# Fitting a nanobody to ribosomal protein bS16

How does a binder grip a surface where small hydrophobic side chains lie among long, charged ones? That is the problem posed by this mostly helical site on small ribosomal subunit protein bS16 from Myxococcia.

The target: MTTIRLRRSGGRNEPYYQVVVADSRRARNGRCLEQLGHYAPRGSKSFAIDRERLAFWVQRGARLSRTVAELVARHPAPTEAPAASAAPAAQG

The starting nanobody: QVQLQESGGGLVQAGGSLRLSCAASGNPALLYFMGWYRQAPGKEREFVAAIDIDGNTLYADSVKGRFTISRDNAKNTVYLQMNSLKPEDTAVYYCASIIVSYWGQGTQVTVSS

The predicted pose of the binder on its target:
């Protein structure tokens, strides 16, 4: 099962999360399939995600954890879309 | 690739109700997580509600209890039932494929006092 979820990184005095694609079969190698973005709830208070790569994995059956789903929904791109689709949004 | 078409906007009196619809087509995987956003003149676009393919929902605090998002998976249509409308709900409402942050053309909702 492929999921897109947060993974703690750094973990010490600096809470920092990576948005990662993970597969239970690949967990043994100690690595995610791909890192799609990051979430820094303190420090910079930023959330960023590569929406093209997110779409790629979702098309392959990946599911978002509830936490990632909330972050993605509450942090929409500001009119930003996958590179090829910016014009359609502007033209309405 | 996805296509989104909103409908159901219009003028309504405060305290009234309105139901928005979003007909979606295209890659079904990209329709997995759909939502509604709104933007009032001079304000930033804000999240209203979201729903995934399994029916799990999320709401902005400002609309919780008044708005209900739902979907009909057979028709690939997402709905926003807006009850107890207030003038501050006046905005252009956009249907979105949240995965790709893609928006429809928007539908105007105007709530008169």
């Amino acid at each position: 099962m492929t999921t897109i979820r947060l993974r703690r990184s750094g973990g010490r005095n600096e809470p920092y999360y990576q948005v990662v694609v993970a597969d239970s079969r690949r967990a043994r190698n100690g690595r995610c399939l791909e890192q799609l973005g990051h979430y820094a709830p303190r420090g910079s208070k930023s959330f960023a995600i590569d929406r093209e790569r997110l779409a790629f994995w979702v098309q392959r059956g990946a599911r978002l954890s509830r936490t990632v789903a909330e972050l993605v929904a509450r942090h929409p791109a500001p009119t930003e879309a996958p590179a090829a689709s910016a014009a359609p949004a502007a033209q309405g | 690739q996805v296509q989104l078409q909103e409908s159901g906007g219009g003028l309504v009196q405060a305290g009234g109700s309105l139901r928005l619809s979003c007909a979606a087509s295209g890659n079904p995987a990209l329709l997995y997580f759909m939502g509604w956003y709104r933007q009032a003149p001079g304000k930033e676009r804000e999240f209203v509600a979201a729903i995934d393919i399994d029916g799990n929902t999320l709401y902005a605090d400002s609309v919780k209890g008044r708005f209900t998002i739902s979907r009909d998976n057979a028709k690939n249509t997402v709905y926003l039932q807006m009850n107890s409308l207030k003038p501050e709900d006046t905005a252009v409402y956009y249907c979105a494929s949240i995965i790709v942050s893609y928006w429809g053309q928007g539908t105007q909702v105007t709530v008169s006092s």

All structures and outcomes here are computed, and none has been checked by experiment. Residues are numbered sequentially along each chain, not by an antibody scheme. Every swap is made in the binder, on the best design so far, called the parent.

## The binding loops and the target helices

In the binder's CDR1 loop, A29 touches target V58 and Q59, and F33 touches target A69 and A73. What would you expect from A29->S with F33->L? Expect roughly unchanged binding, so the parent stays. S29 keeps target Q59 and L33 keeps target A69, suggesting that the lost contacts matter little.

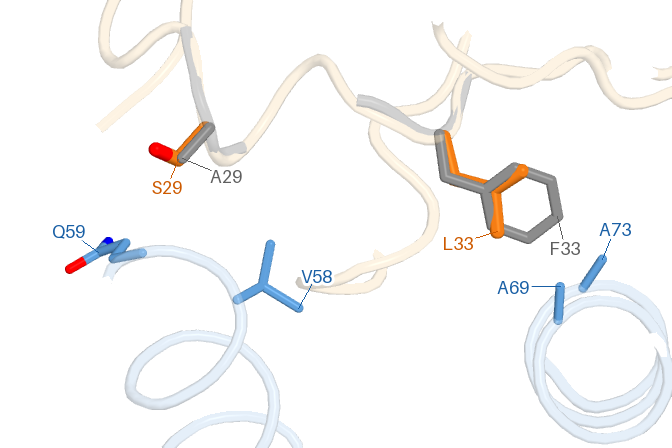
A29->S and F33->L beside target V58, Q59, A69 and A73, with old side chains gray, new ones orange and target residues blue. Throughout, dashed lines are the polar contacts of just the one model drawn; some don't hold up in repeat predictions, and the text doesn't count them.

Binder D54 in CDR2 forms a salt bridge with target R63, while S101 in CDR3 meets target R51 and A77. Is predicted binding lower or higher after D54->E and S101->N? Essentially the same. E54 preserves the bridge, and N101, like serine, hydrogen-bonds to the target A77 backbone.

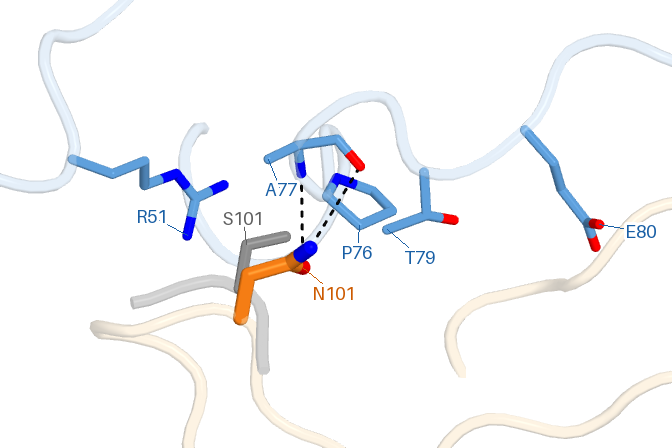
S101->N near target R51, P76 and A77.

Binder Y32 and D54 engage target R63, Y59 bonds to target R74, and I99 lies against target L54, A55, V58 and L64. Are Y32->L, D54->Q, Y59->E and I99->W a gain or a loss? A large predicted loss. The binder shifts, losing the salt bridge and hydrogen bonds to target L64 and R74. Tryptophan may be too bulky, though no swap is isolated.

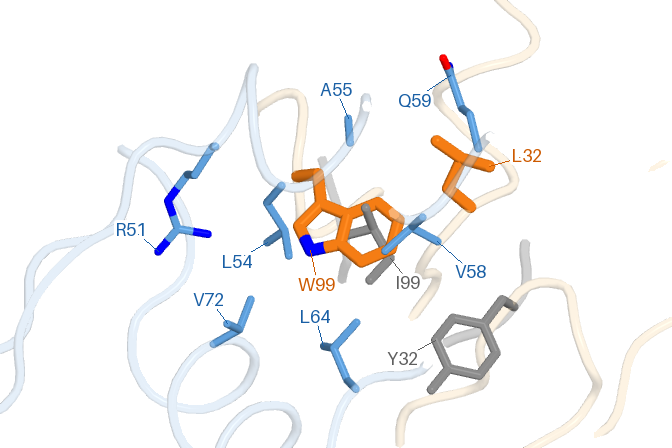
I99->W and Y32->L near target L54, A55, V58 and L64.

Return to binder A29, on target V58 and Q59, and F33, on target A69 and A73. What should A29->N with F33->V do? Expect weaker binding. N29 bonds to the target Q59 backbone, but the binder moves and V33 has no steady partner, perhaps because valine is too short.

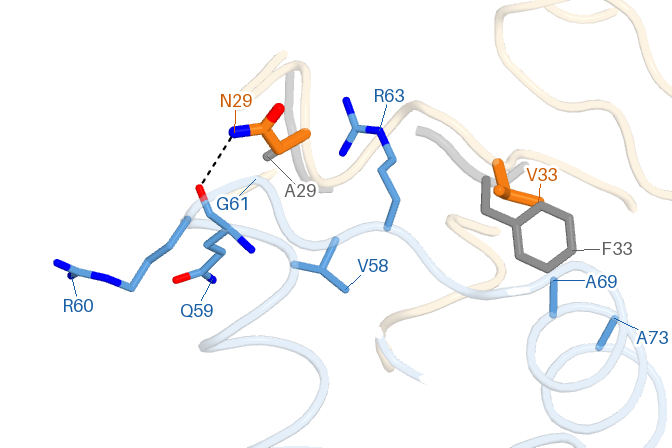
A29->N and F33->V near target Q59, A69 and A73.

Binder P28 has no steady contact, A29 meets target V58 and Q59, L58 meets target E70, and S101 meets target R51 and A77. Does predicted binding fall or rise with P28->T, A29->S, L58->I and S101->L? Neither. I58 adds target A69, and L101 trades serine's hydrogen bond for contact with target P76, possibly an even exchange.

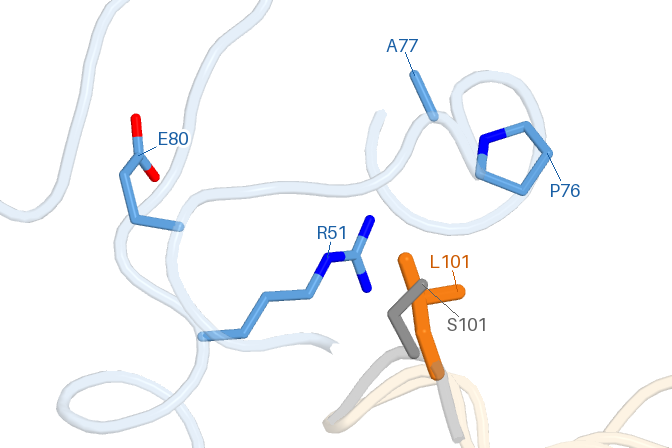
S101->L near target R51, P76 and A77.

Binder V100 only grazes target R51 and A55, while A29 rests on target V58 and Q59. Is A29->E with V100->N a gain or a loss? A predicted wash. E29 keeps target Q59 and N100 merely brushes target A55, so neither seems to add anything.

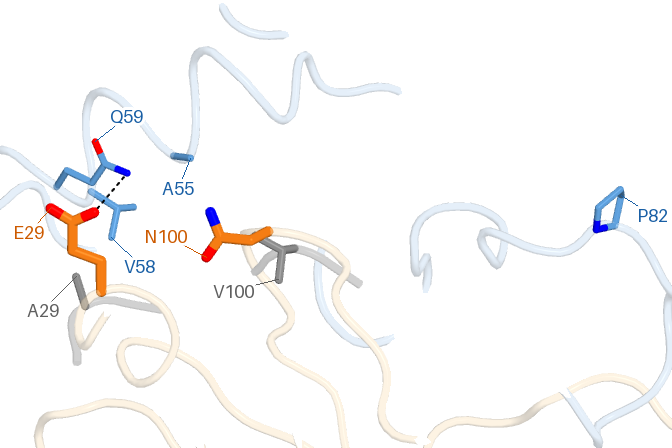
A29->E and V100->N near target A55, V58 and Q59.

With binder F33 on target A69 and A73, and V100 skimming target R51 and A55, what would you expect from F33->L and V100->F? Expect stronger binding, and this design becomes the parent. L33 keeps target A69, while F100 spreads across target A55, V58 and Q59. The ring's reach probably helps, since the earlier design containing L33 gains nothing.

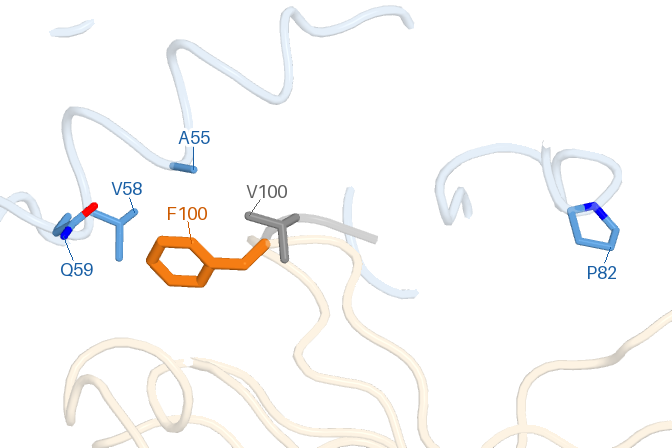
V100->F near target A55, V58 and Q59.

## CDR3 and its neighbors at the interface

Binder L33 now touches target A69, L58 touches target E70 and R74, and I99 and F100 cover the target helix from L54 to Q59. Is predicted binding lower or higher after L33->Y, L58->I, I99->V and F100->L? Lower. Y33 bonds to the target A69 backbone, but the binder shifts, V99 loses target V58 and L100 hardly makes contact. Thinner CDR3 packing may be responsible.

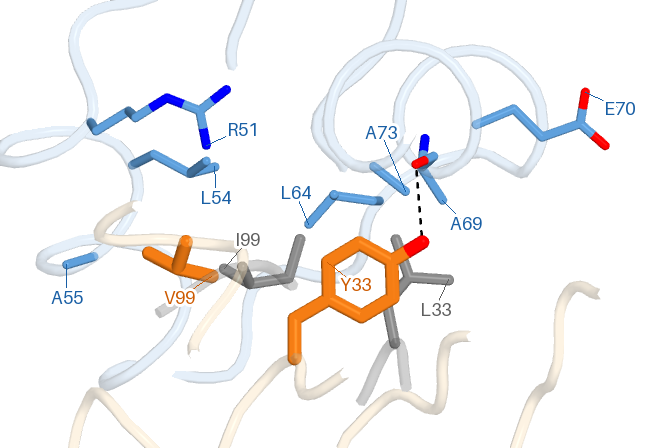
I99->V and L33->Y near target L54, A55, A69 and A73.

Binder A29 and S101 are scarcely engaged, L58 meets target E70 and R74, and F100 covers target A55, V58 and Q59. Are A29->S, L58->I, F100->V and S101->G a gain or a loss? A predicted loss. S29 reaches target V58 and Q59, but I58 loses target R74, and V100 and G101 only skim the surface. Removing the ring plausibly contributes.

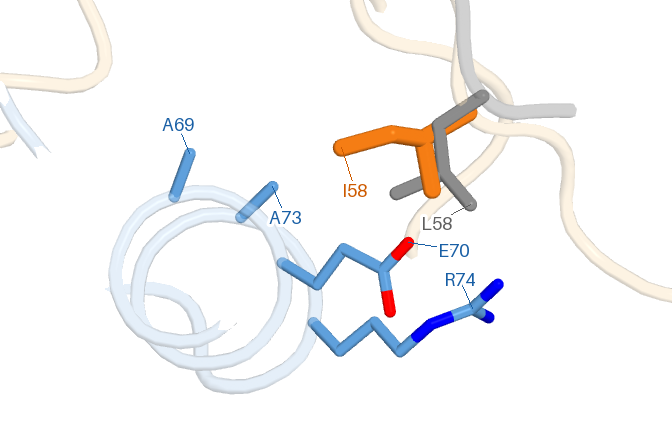
L58->I near target A69, E70, A73 and R74.

Binder P28 and A29 lack steady partners, F100 lies on target A55, V58 and Q59, and S101 grazes target R51 and A77. What should P28->T, A29->S, F100->L and S101->L do? Expect stronger binding, and all four swaps pass into the new parent. The binder resettles with L100 on target R51, E52 and A55, L101 on target R51 and P76, and the I99 backbone bonded to target R51. The leucines may cooperate around arginine's long stem, since earlier designs with just one show no gain.

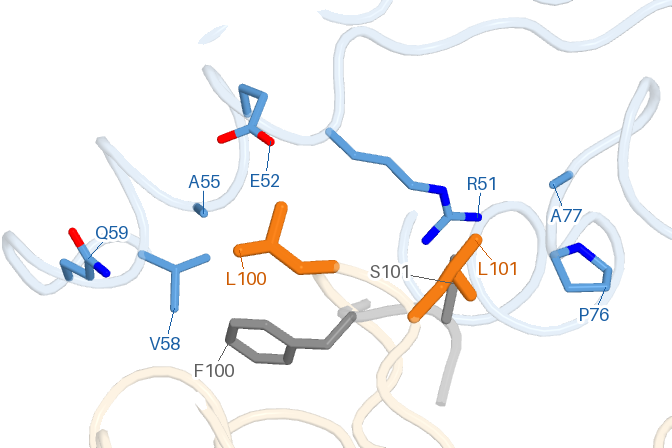
F100->L and S101->L near target R51, E52, A55 and P76.

Binder Y32 touches target V58, R63 and L64, L33 touches target A69, I53 grazes target R63, and I99 meets target R51, L54 and A55. Is predicted binding lower or higher after Y32->W, L33->M, I53->W and I99->W? Much lower. The binder moves, W32 keeps only target V58, and W99 and L100 release target R51. The added bulk probably fits poorly.

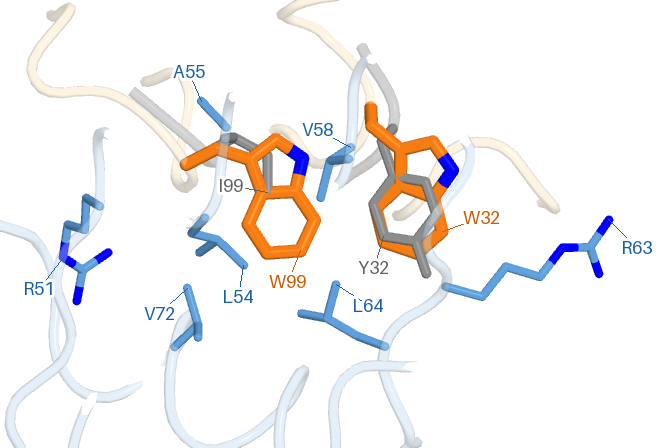
I99->W and Y32->W near target R51, L54, V58 and L64.

Binder Y59 bonds through its backbone to target R74, and Y102 has no steady partner. Is Y59->S with Y102->F a gain or a loss? Neither, by prediction. S59 only grazes target R74 and F102 stays free, so that bond seems dispensable.

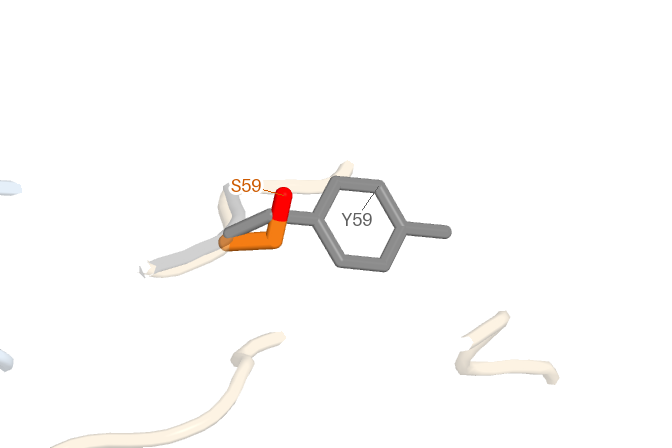
Y59->S, with no target residue close enough to draw.

Binder L30 brushes target A55 and Q59, D54 pairs with target R63, L101 rests on target R51 and P76, and Y102 is free. What would you expect from L30->M, D54->Y, L101->Y and Y102->A? Expect far weaker binding. Y54 touches target R63 without a salt bridge, Y101 loses target P76, and the shifted I99 and L100 lose target R51. Any of these could contribute.

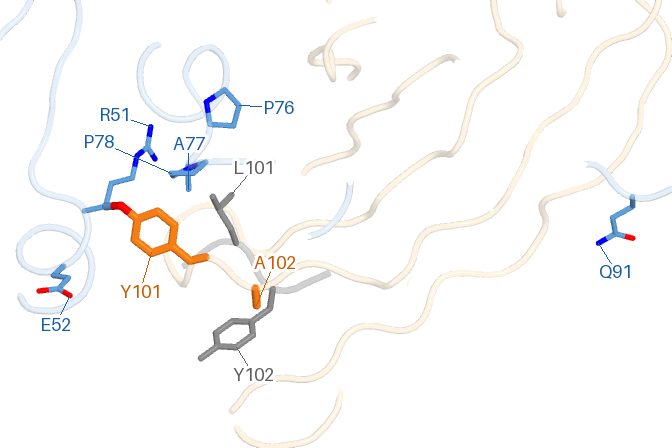
L101->Y and Y102->A near target R51, P76 and A77.

## Across the helices and adjoining loops

Binder S29 meets target Q59, L33 and L58 share target A69, and I99 meets target R51, L54 and A55. Does predicted binding fall or rise with S29->V, L33->Y, L58->I and I99->V? It falls sharply. As the binder moves, Y33 takes over Y32's bond to target L64, I58 keeps only target E70, and V99 loses the bond to target R51. Together the swaps may unseat the loops.

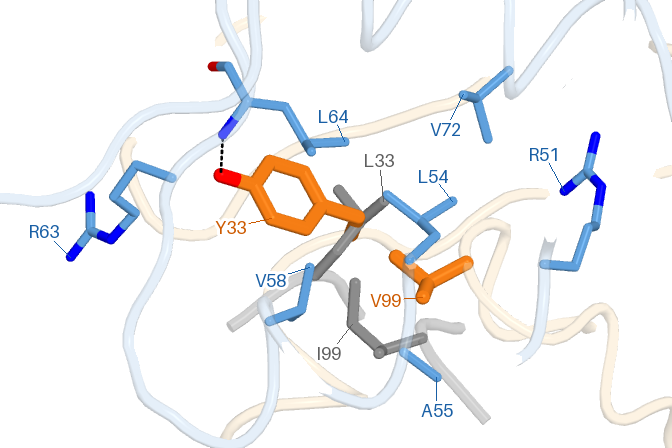
I99->V and L33->Y near target R51, L54, V58 and L64.

Binder T28 is free, L58 touches target R66, A69 and E70, and L100 and L101 share target R51. Are T28->P, L58->I, L100->V and L101->D a gain or a loss? A large predicted loss. In the altered pose V100 only grazes target A55, and D101 touches target R51 without forming a salt bridge. Charge seems a poor substitute for packing here.

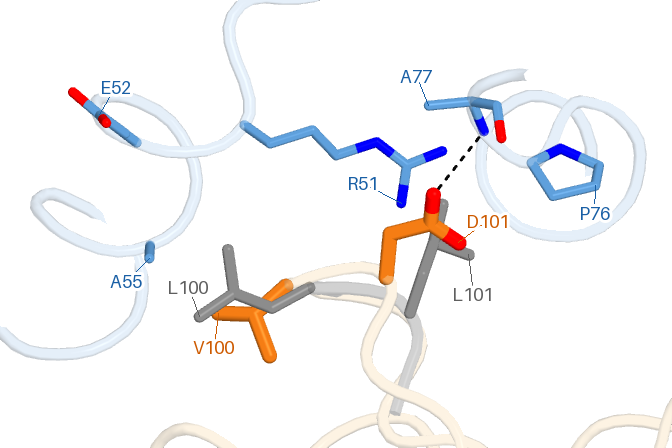
L101->D and L100->V near target R51, A55 and A77.

Binder S29 and L30 sit by target Q59, D54 pairs with target R63, and L101 touches target R51 and P76. What should S29->D, L30->I, D54->N and L101->Q do? Expect much weaker binding. Q101 bonds to the target A77 backbone, but the other three lose contact as the binder shifts. Losing the salt bridge and the backbone bonds to target R51 probably matters.

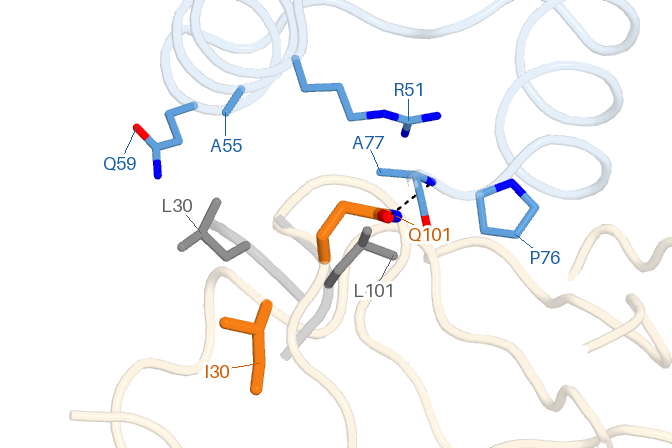
L101->Q and L30->I near target R51, Q59 and A77.

Binder Y32 meets target V58, R63 and L64, and L58 meets target R66, A69 and E70. Is predicted binding lower or higher after Y32->V and L58->S? About the same. V32 keeps only target V58, and S58 only target E70. A shift may compensate, bringing binder L33 onto target V72 and bonding binder N56 to target R66.

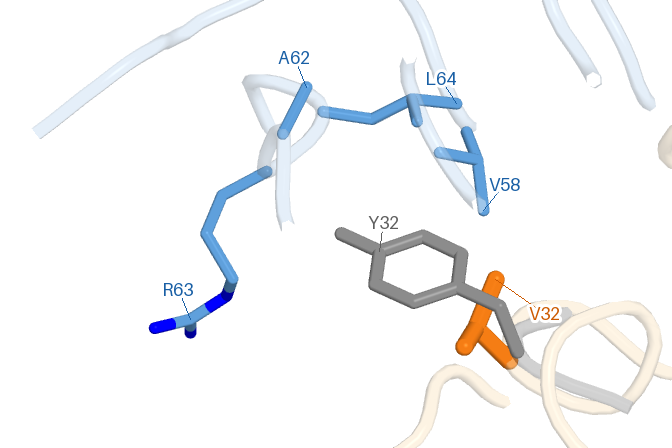
Y32->V near target V58, R63 and L64.

Binder S29 and L30 border target Q59, while L100 and L101 cover target R51, E52, A55 and P76. Are S29->Q, L30->S, L100->D and L101->Y a gain or a loss? A large predicted loss. Q29 and S30 offer little contact, D100 merely brushes target A55, and Y101 exchanges target P76 for A77. Aspartate may suffer both from its short reach and from target E52's like charge.

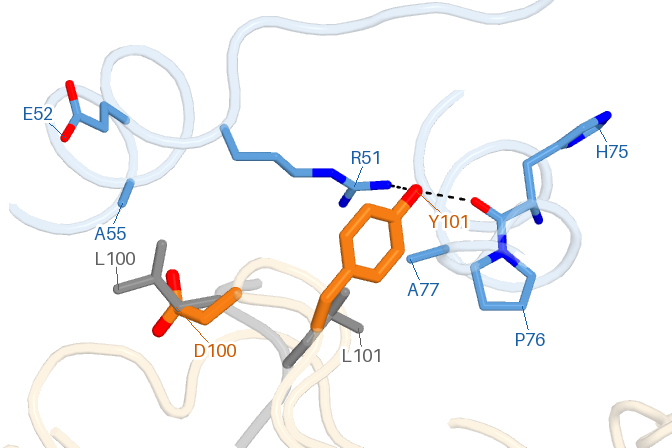
L101->Y and L100->D near target R51, E52, A55 and P76.

Binder A50 grazes target A73, and L101 touches target R51 and P76. What would you expect from A50->I with L101->I? Expect little change, so the parent stays. I101 keeps both partners. I50 settles on target A69 and A73, a gain perhaps offset by binder Y59 losing its bond to target R74.

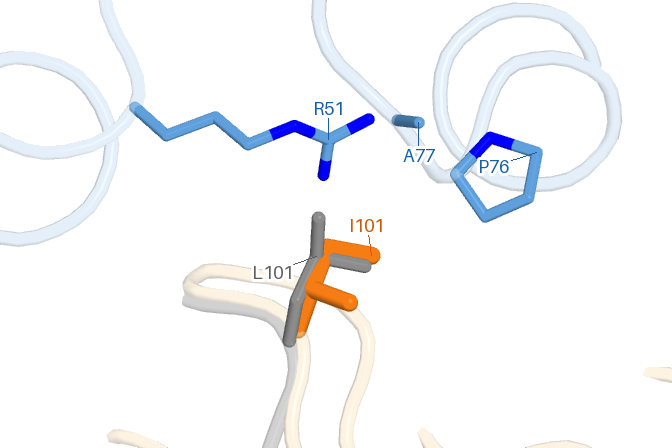
L101->I near target R51, P76 and A77.

## The whole interface

The best design carries P28->T, A29->S, F33->L, V100->L and S101->L. Its interface is confidently modelled, and it is predicted to bind far better than the start.

Its sequence: QVQLQESGGGLVQAGGSLRLSCAASGNTSLLYLMGWYRQAPGKEREFVAAIDIDGNTLYADSVKGRFTISRDNAKNTVYLQMNSLKPEDTAVYYCASIILLYWGQGTQVTVSS

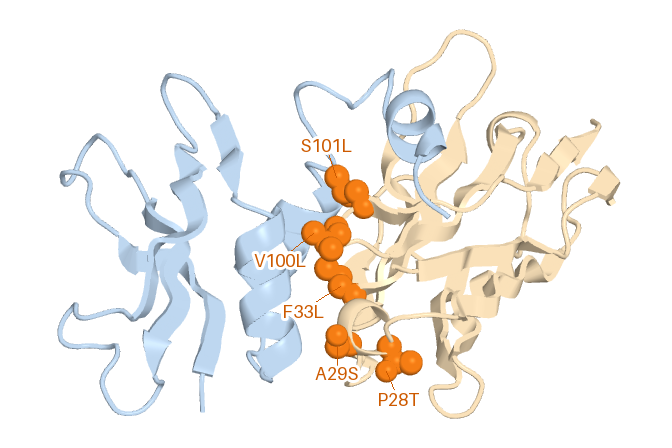
The final complex, with the target pale blue, the binder pale orange and side chains that differ from the start as orange spheres.

So what does this target want? The predictions favor a hydrophobic CDR3, with binder I98 and I99 lying on the helices and offering backbone hydrogen bonds to target R51. Beside them, they favor leucine at 100 and leucine or isoleucine at 101, both against that same arginine. They also favor an acidic side chain at binder 54 for target R63, and leucine or phenylalanine at binder 33 for target A69. The binder's framework residues Y37, F47 and W103 cover target A73, R74 and P76, but are never varied.

Binder positions 29, 32, 58 and 59 tolerate some change. Designs fare worse with tryptophan or valine at 99, tyrosine or valine at 33, a neutral residue at 54, or aspartate, glutamine or tyrosine in place of a CDR3 leucine. Those swaps always come with others, so the predictions warn against the combinations more firmly than against any single swap.